Researcher: How does a nanobody grip a site where greasy side chains sit among charged ones, on short helices and the loops beside them? The target is a SAM domain-containing protein from Glomeraceae.

Target sequence: MSEIIHYDTEELISYLRVHDDLQQLIEEDFDIIRKERITGRSFLKLTEEKLRSYGMKGGPASDLADFVESLREKLGINSR

Starting nanobody: QVQLVESGGGLVQAGGSLRLSCAASGFTSSIRALHWYRQAPGKEREWVAAIRTGDGSTHYADSVKGRFTISRDNAKNTVYLQMNSLKPEDTAVYYCNVFELLSLLVANFYWGQGTQVTVSA

Predicted starting complex, target first:
């Protein structure tokens, strides 16, 4: 059993693929995560700006950034 | 106790077909997805296909789209991979993977032992 901060890239994608909040994402969006070798730890540092810089469309990038902020709050990781 | 058993691998000529099976047992209702991965010698493990348990939606890597079909037996925890139009590049050990979500932050990932697929020119 593993917490998200320890996921490798494929584990992270498997986790993201099953969340209802992210149902609008398509495999093209997950391929960007794979290409950039984003892990669970790296995922928690993502911003919408970074995701767009990797070529992700604005909608999916915004949805993922919101999801990241939700996880950071639940893990107790303050941005300030 | 969780068990994953793959079968159906073998030697086949290019252009041929194979059907892989993965029998899953010991899982709870928290299983959210079943996957196929493959790994060729000297290469990183590559995701191939996924099926979500909730809505049955299917997902494929670009390299196999149109040739491979993932499916699931509604009455059993068995997932299949129908592989058509096989190419030498498809040669690999194919692994079944099950994703079990325990909570928002915690999951289990289960791997089978793999089944060899060899595609000759």
């Amino acid at each position: 059993m593993s917490e998200i901060i320890h996921y490798d890239t494929e584990e992270l994608i498997s986790y993201l693929r099953v969340h209802d909040d992210l149902q609008q994402l398509i495999e093209e969006d997950f391929d960007i995560i794979r290409k950039e070798r984003i892990t669970g730890r790296s995922f928690l540092k993502l911003t919408e700006e970074k995701l767009r810089s990797y070529g992700m469309k604005g909608g999916p990038a915004s949805d993922l950034a919101d999801f990241v902020e939700s996880l950071r709050e639940k893990l107790g990781i303050n941005s300030r | 106790q969780v068990q994953l058993v793959e079968s159906g691998g073998g030697l086949v000529q290019a252009g041929g077909s194979l059907r892989l099976s993965c029998a899953a047992s010991g899982f709870t209702s928290s299983i959210r997805a079943l996957h196929w991965y493959r790994q060729a010698p000297g290469k990183e493990r590559e995701w191939v296909a996924a099926i979500r348990t909730g809505d049955g939606s299917t997902h494929y890597a670009d390299s196999v789209k149109g040739r491979f079909t993932i499916s699931r037996d509604n009455a059993k925890n068995t997932v299949y991979l129908q592989m058509n139009s096989l190419k030498p590049e498809d040669t690999a050990v194919y692994y079944c993977n099950v994703f079990e979500l325990l909570s928002l932050l915690v999951a289990n990932f289960y791997w089978g032992q793999g089944t060899q697929v060899t595609v000759s020119a």

Modeller: All structures and binding effects here come from prediction, with no laboratory measurement behind them. Numbering runs sequentially along each chain, without an antibody scheme. At the start, the binder's CDR3 lies along the target's N-terminal residues and reaches Tyr15, Leu71, Lys74 and Leu75, while CDR2 and the framework meet target Arg17 and Glu27. Each trial is compared with the best design so far, the reference.

Researcher: Does R52I, in CDR2, leave affinity intact?

Modeller: Predicted affinity actually increases. The arginine only grazes target Arg17, Asp20 and Gln23, whereas isoleucine packs against Arg17 and Val18, and binder Arg32 gains a hydrogen bond to the Val18 backbone. A compact hydrophobic group probably suits this patch better than a long cation. The mutation is kept.

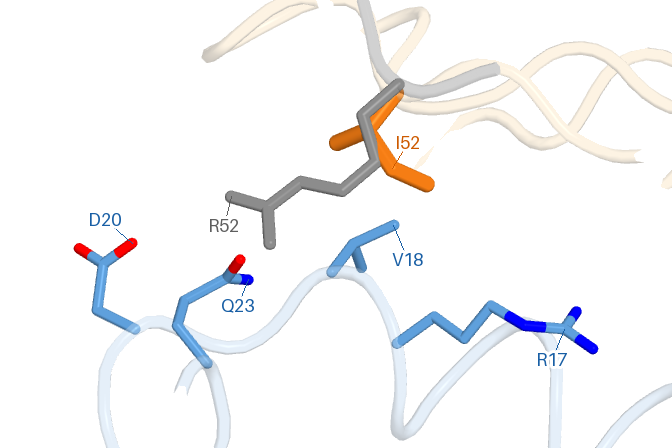
R52I beside target Arg17, Val18, Asp20 and Gln23, with the old side chain gray, the new one orange and target residues blue. In every panel, a dashed line is a polar contact in that particular model; the discussion ignores those that don't recur across predictions.

Researcher: Does the S57R variant hold the target more tightly?

Modeller: Seemingly yes, in the prediction. Serine at this CDR2 position makes no lasting contact, while arginine is long enough to donate a hydrogen bond to the target's Arg17 backbone. It joins the reference.

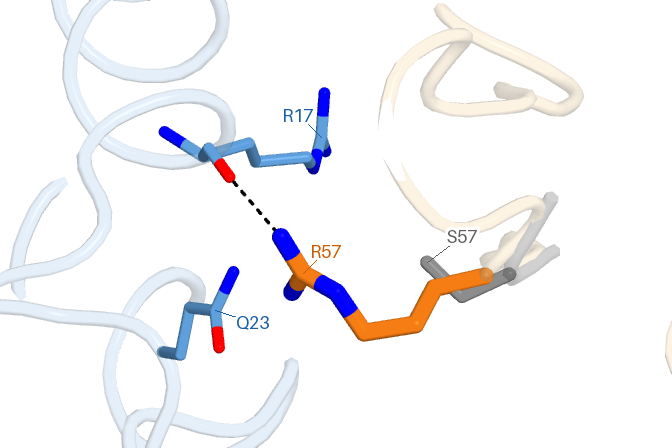
S57R with target Arg17 and Gln23.

Researcher: Describe how H59W+L105G binds compared with the reference.

Modeller: It is predicted to bind far more weakly, with no reliable placement on the target. In CDR2, His59 hydrogen bonds to target Glu27 and rests on Arg17. In CDR3, Leu105 touches target Leu75 and pairs its backbone with Ile4. Tryptophan may crowd the first site and glycine may loosen the second, but the effects cannot be separated.

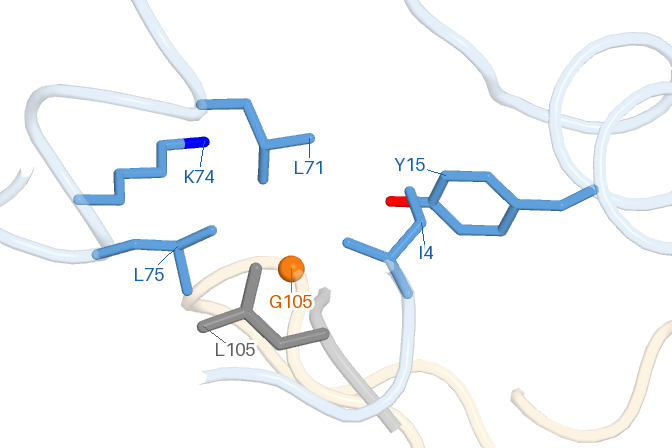
L105G with target Ile4, Tyr15, Leu71, Lys74 and Leu75.

Researcher: Could I52P+L102I boost binding?

Modeller: No, it likely reduces binding in the model. Proline gives up the packing on target Arg17 and Val18, and isoleucine in CDR3 loses the leucine's contact with Met1. Binder Ala50 gains contact with Arg17, but Arg57 loses its hydrogen bond. Either mutation could be responsible.

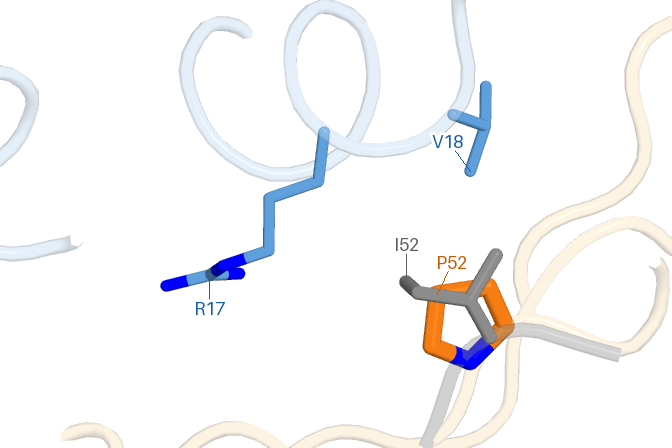
I52P with target Arg17 and Val18.

Researcher: Is affinity intact with R57T+L102F?

Modeller: No, computed affinity drops. Threonine, presumably too short, loses the bond to the target's Arg17 backbone, and phenylalanine fails to keep the contact with Met1.

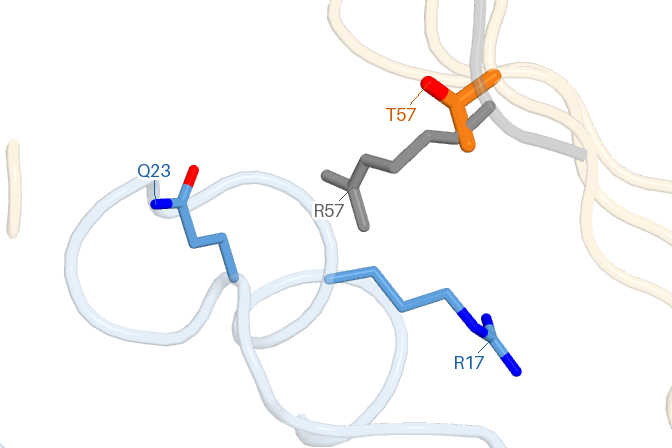
R57T with target Arg17 and Gln23.

Researcher: Does L105I+V106L grip more tightly?

Modeller: The prediction suggests so. Binder Ile105 keeps the backbone pairing with target Ile4, packs against Glu3, Ile4, Leu71 and Leu75, and adds a backbone hydrogen bond to Tyr7. Binder Leu106 covers Ser2 and Glu3 as well as Met1, and Arg57 now touches target Gln23. CDR3 seems to fit the target's N-terminus more closely, and both mutations are carried forward.

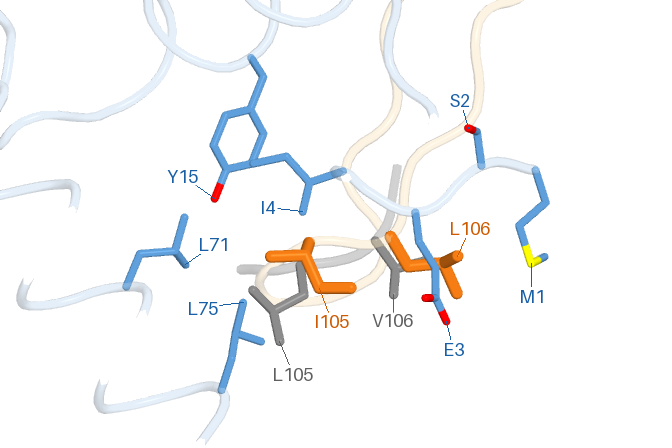
L105I+V106L with target Met1, Ser2, Glu3, Ile4, Leu71 and Leu75.

Researcher: How does I105V+F109I compare with the reference?

Modeller: Its modelled binding is much weaker. Valine keeps the backbone pairing and touches target Lys74 and Leu75, but loses the packing on Glu3, Ile4 and Leu71 and the bond to Tyr7. CDR3 residue 109 shifts from target Glu11 to Tyr7. New contacts, including a salt bridge from binder Arg32 to target Asp20, come with lost hydrogen bonds from binder His35 and Arg57.

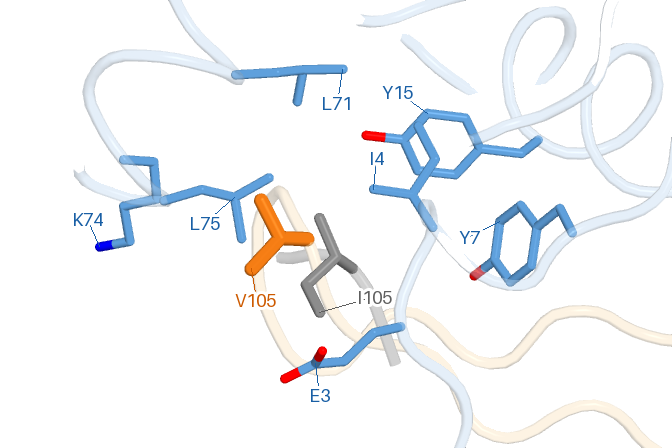
I105V with target Glu3, Ile4, Tyr7, Leu71, Lys74 and Leu75.

Researcher: Might L102Y strengthen binding?

Modeller: No, predicted binding falls sharply, and the model finds no trustworthy complex. Leucine here touches only target Met1, so that contact hardly explains the size of the loss. A bulky ring may disturb the shape of CDR3.

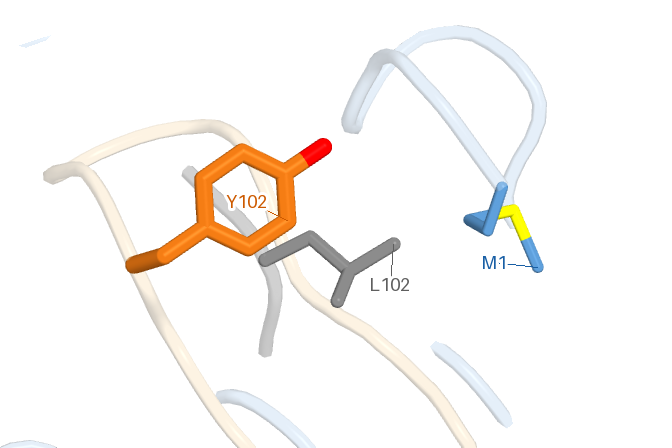
L102Y with target Met1.

Researcher: Does F109I alone preserve affinity?

Modeller: No, computed affinity drops steeply. Isoleucine still touches target Glu11, and binder Tyr37 gains a hydrogen bond to Ser14. However, binder Ile105 loses its contacts with target Glu3 and Tyr7, and Arg57 loses its bond to Arg17. The ring may help seat the whole loop, and its removal could account for much of the loss in I105V+F109I.

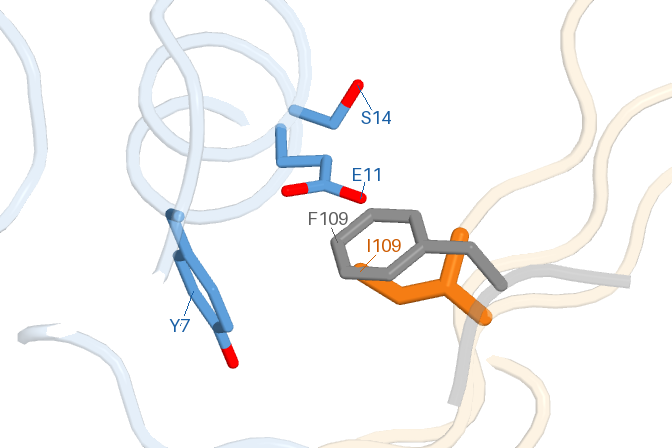
F109I with target Tyr7, Glu11 and Ser14.

Researcher: Does the L104G variant hold on more firmly?

Modeller: Seemingly not; its predicted grip loosens greatly, leaving no dependable pose. This CDR3 leucine lies against target Leu71, Lys74 and Leu75, with its backbone hydrogen bonded to Tyr15. Glycine removes the hydrophobic side chain and probably makes the loop floppier.

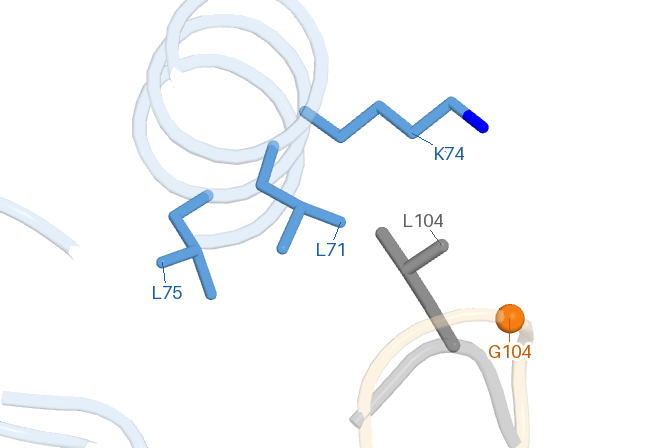
L104G with target Leu71, Lys74 and Leu75.

Researcher: Describe the binding of F99L+L104Q against the reference.

Modeller: It is expected to bind more weakly. In CDR3, Leu99 keeps target Tyr15 but trades Val18 for Ser14. Binder Gln104 hydrogen bonds to target Lys74 yet leaves Leu71 and Leu75, and neighbouring Ile105 loses several contacts. The new polar bond apparently cannot repay the lost packing, though neither mutation is isolated.

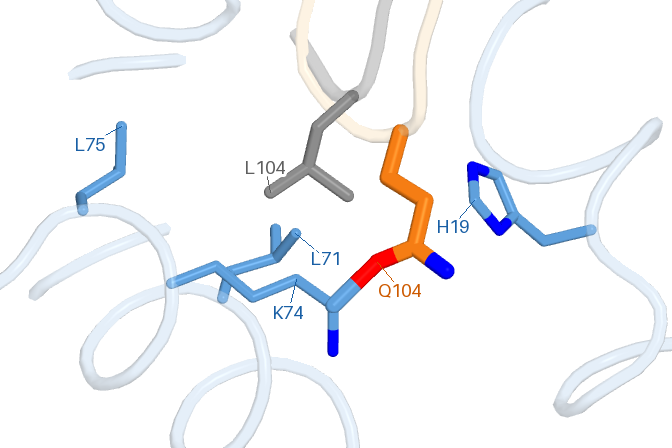
L104Q with target His19, Leu71, Lys74 and Leu75.

Researcher: Could A50V improve binding?

Modeller: No, it likely weakens binding greatly, as the prediction yields no convincing complex. This CDR2 alanine sits against target Arg17, which binder Trp47, Ile52 and His59 also touch. There may be no room for two more methyl groups.

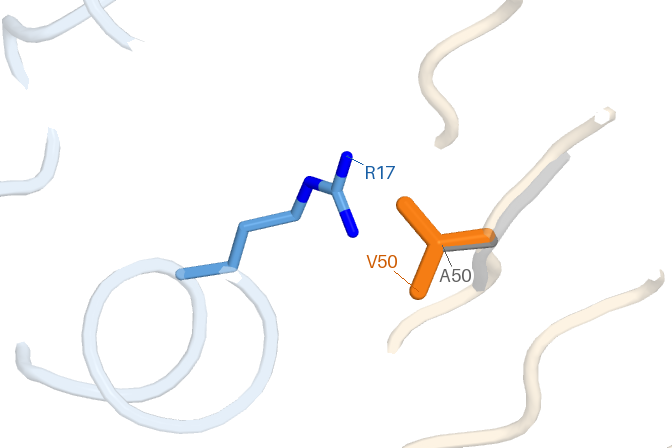
A50V laid onto the earlier design's pose, with target Arg17.

Researcher: Does affinity survive R57S+I105L?

Modeller: Predicted affinity drops when these two starting residues return. Serine loses target Arg17 and Gln23, and leucine keeps only Leu75, without the backbone bonds to Ile4 and Tyr7.

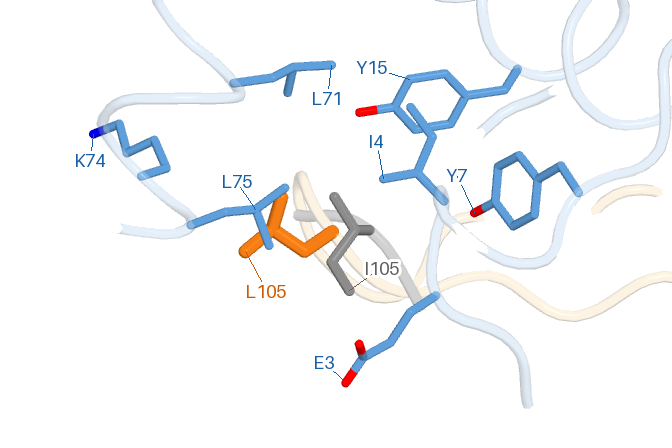
I105L with target Glu3, Ile4, Tyr7, Leu71 and Leu75.

Researcher: Does D55S+L104D hold the target more tightly?

Modeller: Seemingly not; the modelled grip loosens. Serine in CDR2 removes a negative charge close to target Asp20, and binder Asp104 forms a salt bridge with Lys74, both attractive in principle. But the packing on target Leu71 and Leu75 disappears, as with glutamine, and binder Arg57 loses its hydrogen bond. Any benefit from D55S remains unknown.

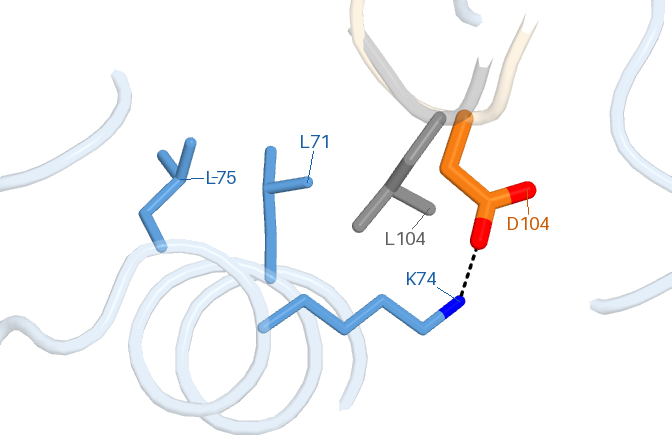
L104D with target Leu71, Lys74 and Leu75.

Researcher: How does L106I+N108Q bind relative to the reference?

Modeller: More weakly, by prediction. Glutamine in CDR3 keeps the asparagine's packing and hydrogen bond with target Met1, while isoleucine retains Met1 but loses Ser2 and Glu3. The contacts point toward position 106 without proving it responsible.

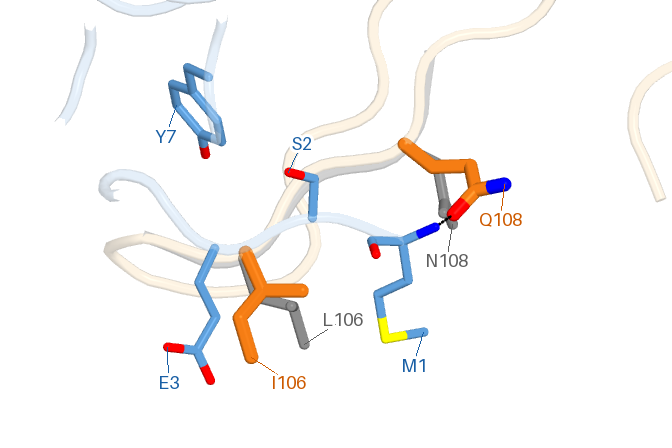
L106I+N108Q with target Met1, Ser2, Glu3 and Tyr7.

Researcher: Could L106R boost binding?

Modeller: No, the model expects it to reduce binding. Arginine touches target Met1 and Glu3 but forms no salt bridge. It loses Ser2, and binder Ile105 slips off Glu3. Leucine's shape seems to serve better here than an opposite charge.

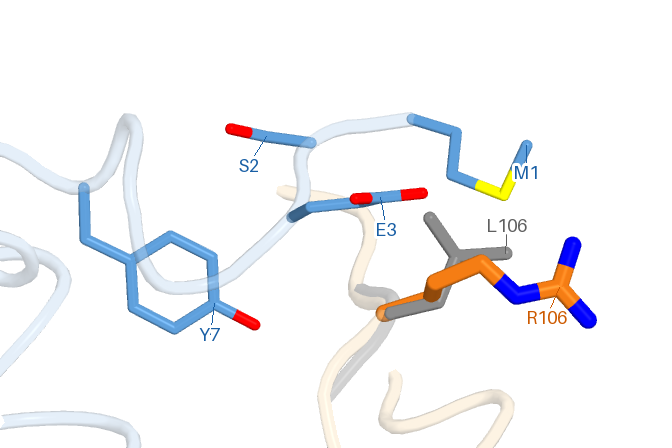
L106R with target Met1, Ser2, Glu3 and Tyr7.

Researcher: Does I52K leave affinity intact?

Modeller: No, computed affinity falls. Lysine touches target Val18 and hydrogen bonds to the Arg17 backbone, but binder Arg57 loses its own bond there and its contact with Gln23. The two cations may compete for one spot.

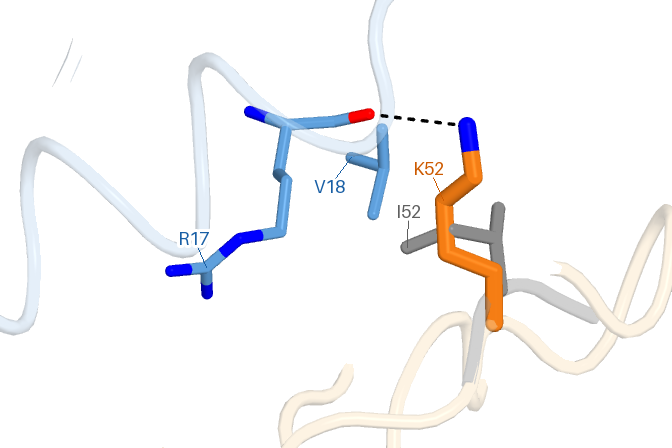
I52K with target Arg17 and Val18.

Researcher: Is the grip of R57K+I105L tighter?

Modeller: Seemingly not; it loosens in the prediction. Lysine keeps the charge but makes no stable contact, suggesting that arginine's reach and hydrogen bonding geometry matter. Leucine again keeps only target Leu75, so the loss may be shared.

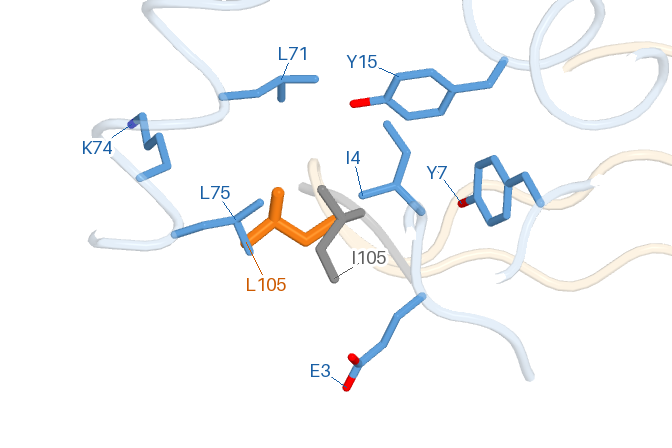
I105L with target Glu3, Ile4, Tyr7, Leu71 and Leu75.

Researcher: Describe how I105D+F109W binds compared with the reference.

Modeller: It is predicted to bind more tightly. Tryptophan keeps target Glu11, adds packing on Tyr7 and hydrogen bonds to Ser14, plausibly because it offers both a broad ring and an NH donor. Aspartate loses Leu71 but still touches Glu3, Ile4 and Leu75 and keeps the bond to Tyr7. Its side chain bonds to the Ile4 backbone in place of the backbone pairing, while binder Leu106 loses Glu3. The pair is kept, with neither mutation earning separate credit.

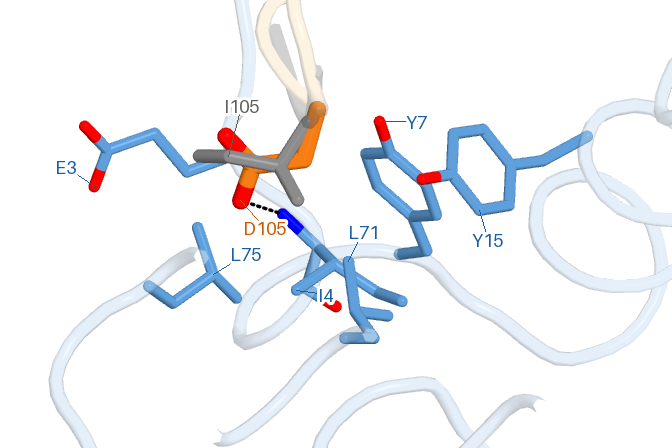
I105D with target Glu3, Ile4, Tyr7, Leu71 and Leu75.

Researcher: Which design is best overall?

Modeller: That one, carrying R52I+S57R+L105D+V106L+F109W. It has a confidently modelled interface and is predicted to bind far better than the start.

Final nanobody: QVQLVESGGGLVQAGGSLRLSCAASGFTSSIRALHWYRQAPGKEREWVAAIITGDGRTHYADSVKGRFTISRDNAKNTVYLQMNSLKPEDTAVYYCNVFELLSLDLANWYWGQGTQVTVSA

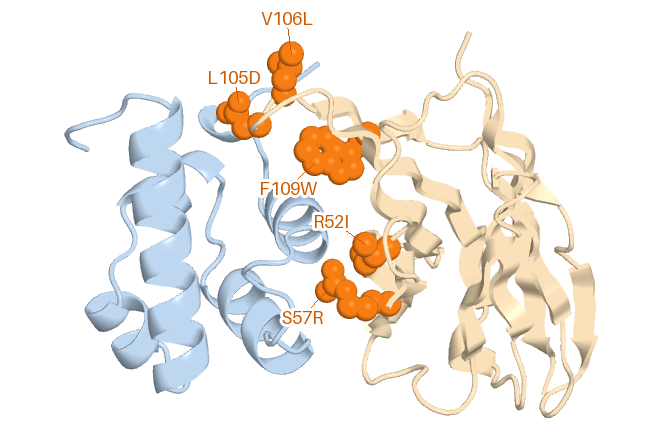
The final complex, with the target pale blue, the binder pale orange and side chains that differ from the start as orange spheres.

Researcher: What does this target want from a binder?

Modeller: Around target Arg17 and Val18, the predictions favor a small residue at binder position 50, a compact hydrophobe at 52 and arginine at 57 to reach the backbone. In CDR3 they favor leucine at 104 against target Leu71 and Leu75, leucines at 102 and 106 beside Met1, and an aromatic ring at 109 near Tyr7 and Glu11. Position 105 does well when it engages target Ile4 and Tyr7, as isoleucine does alongside Leu106 and aspartate alongside Trp109. Binder His59 and Phe99 are worth retaining, though each is changed only in a pair.

The predictions disfavor extra bulk at 50, tyrosine at 102, glycine at 104, isoleucine at 109, cations at 52 or 106, and trading hydrophobic packing at 104 for a polar bond to target Lys74.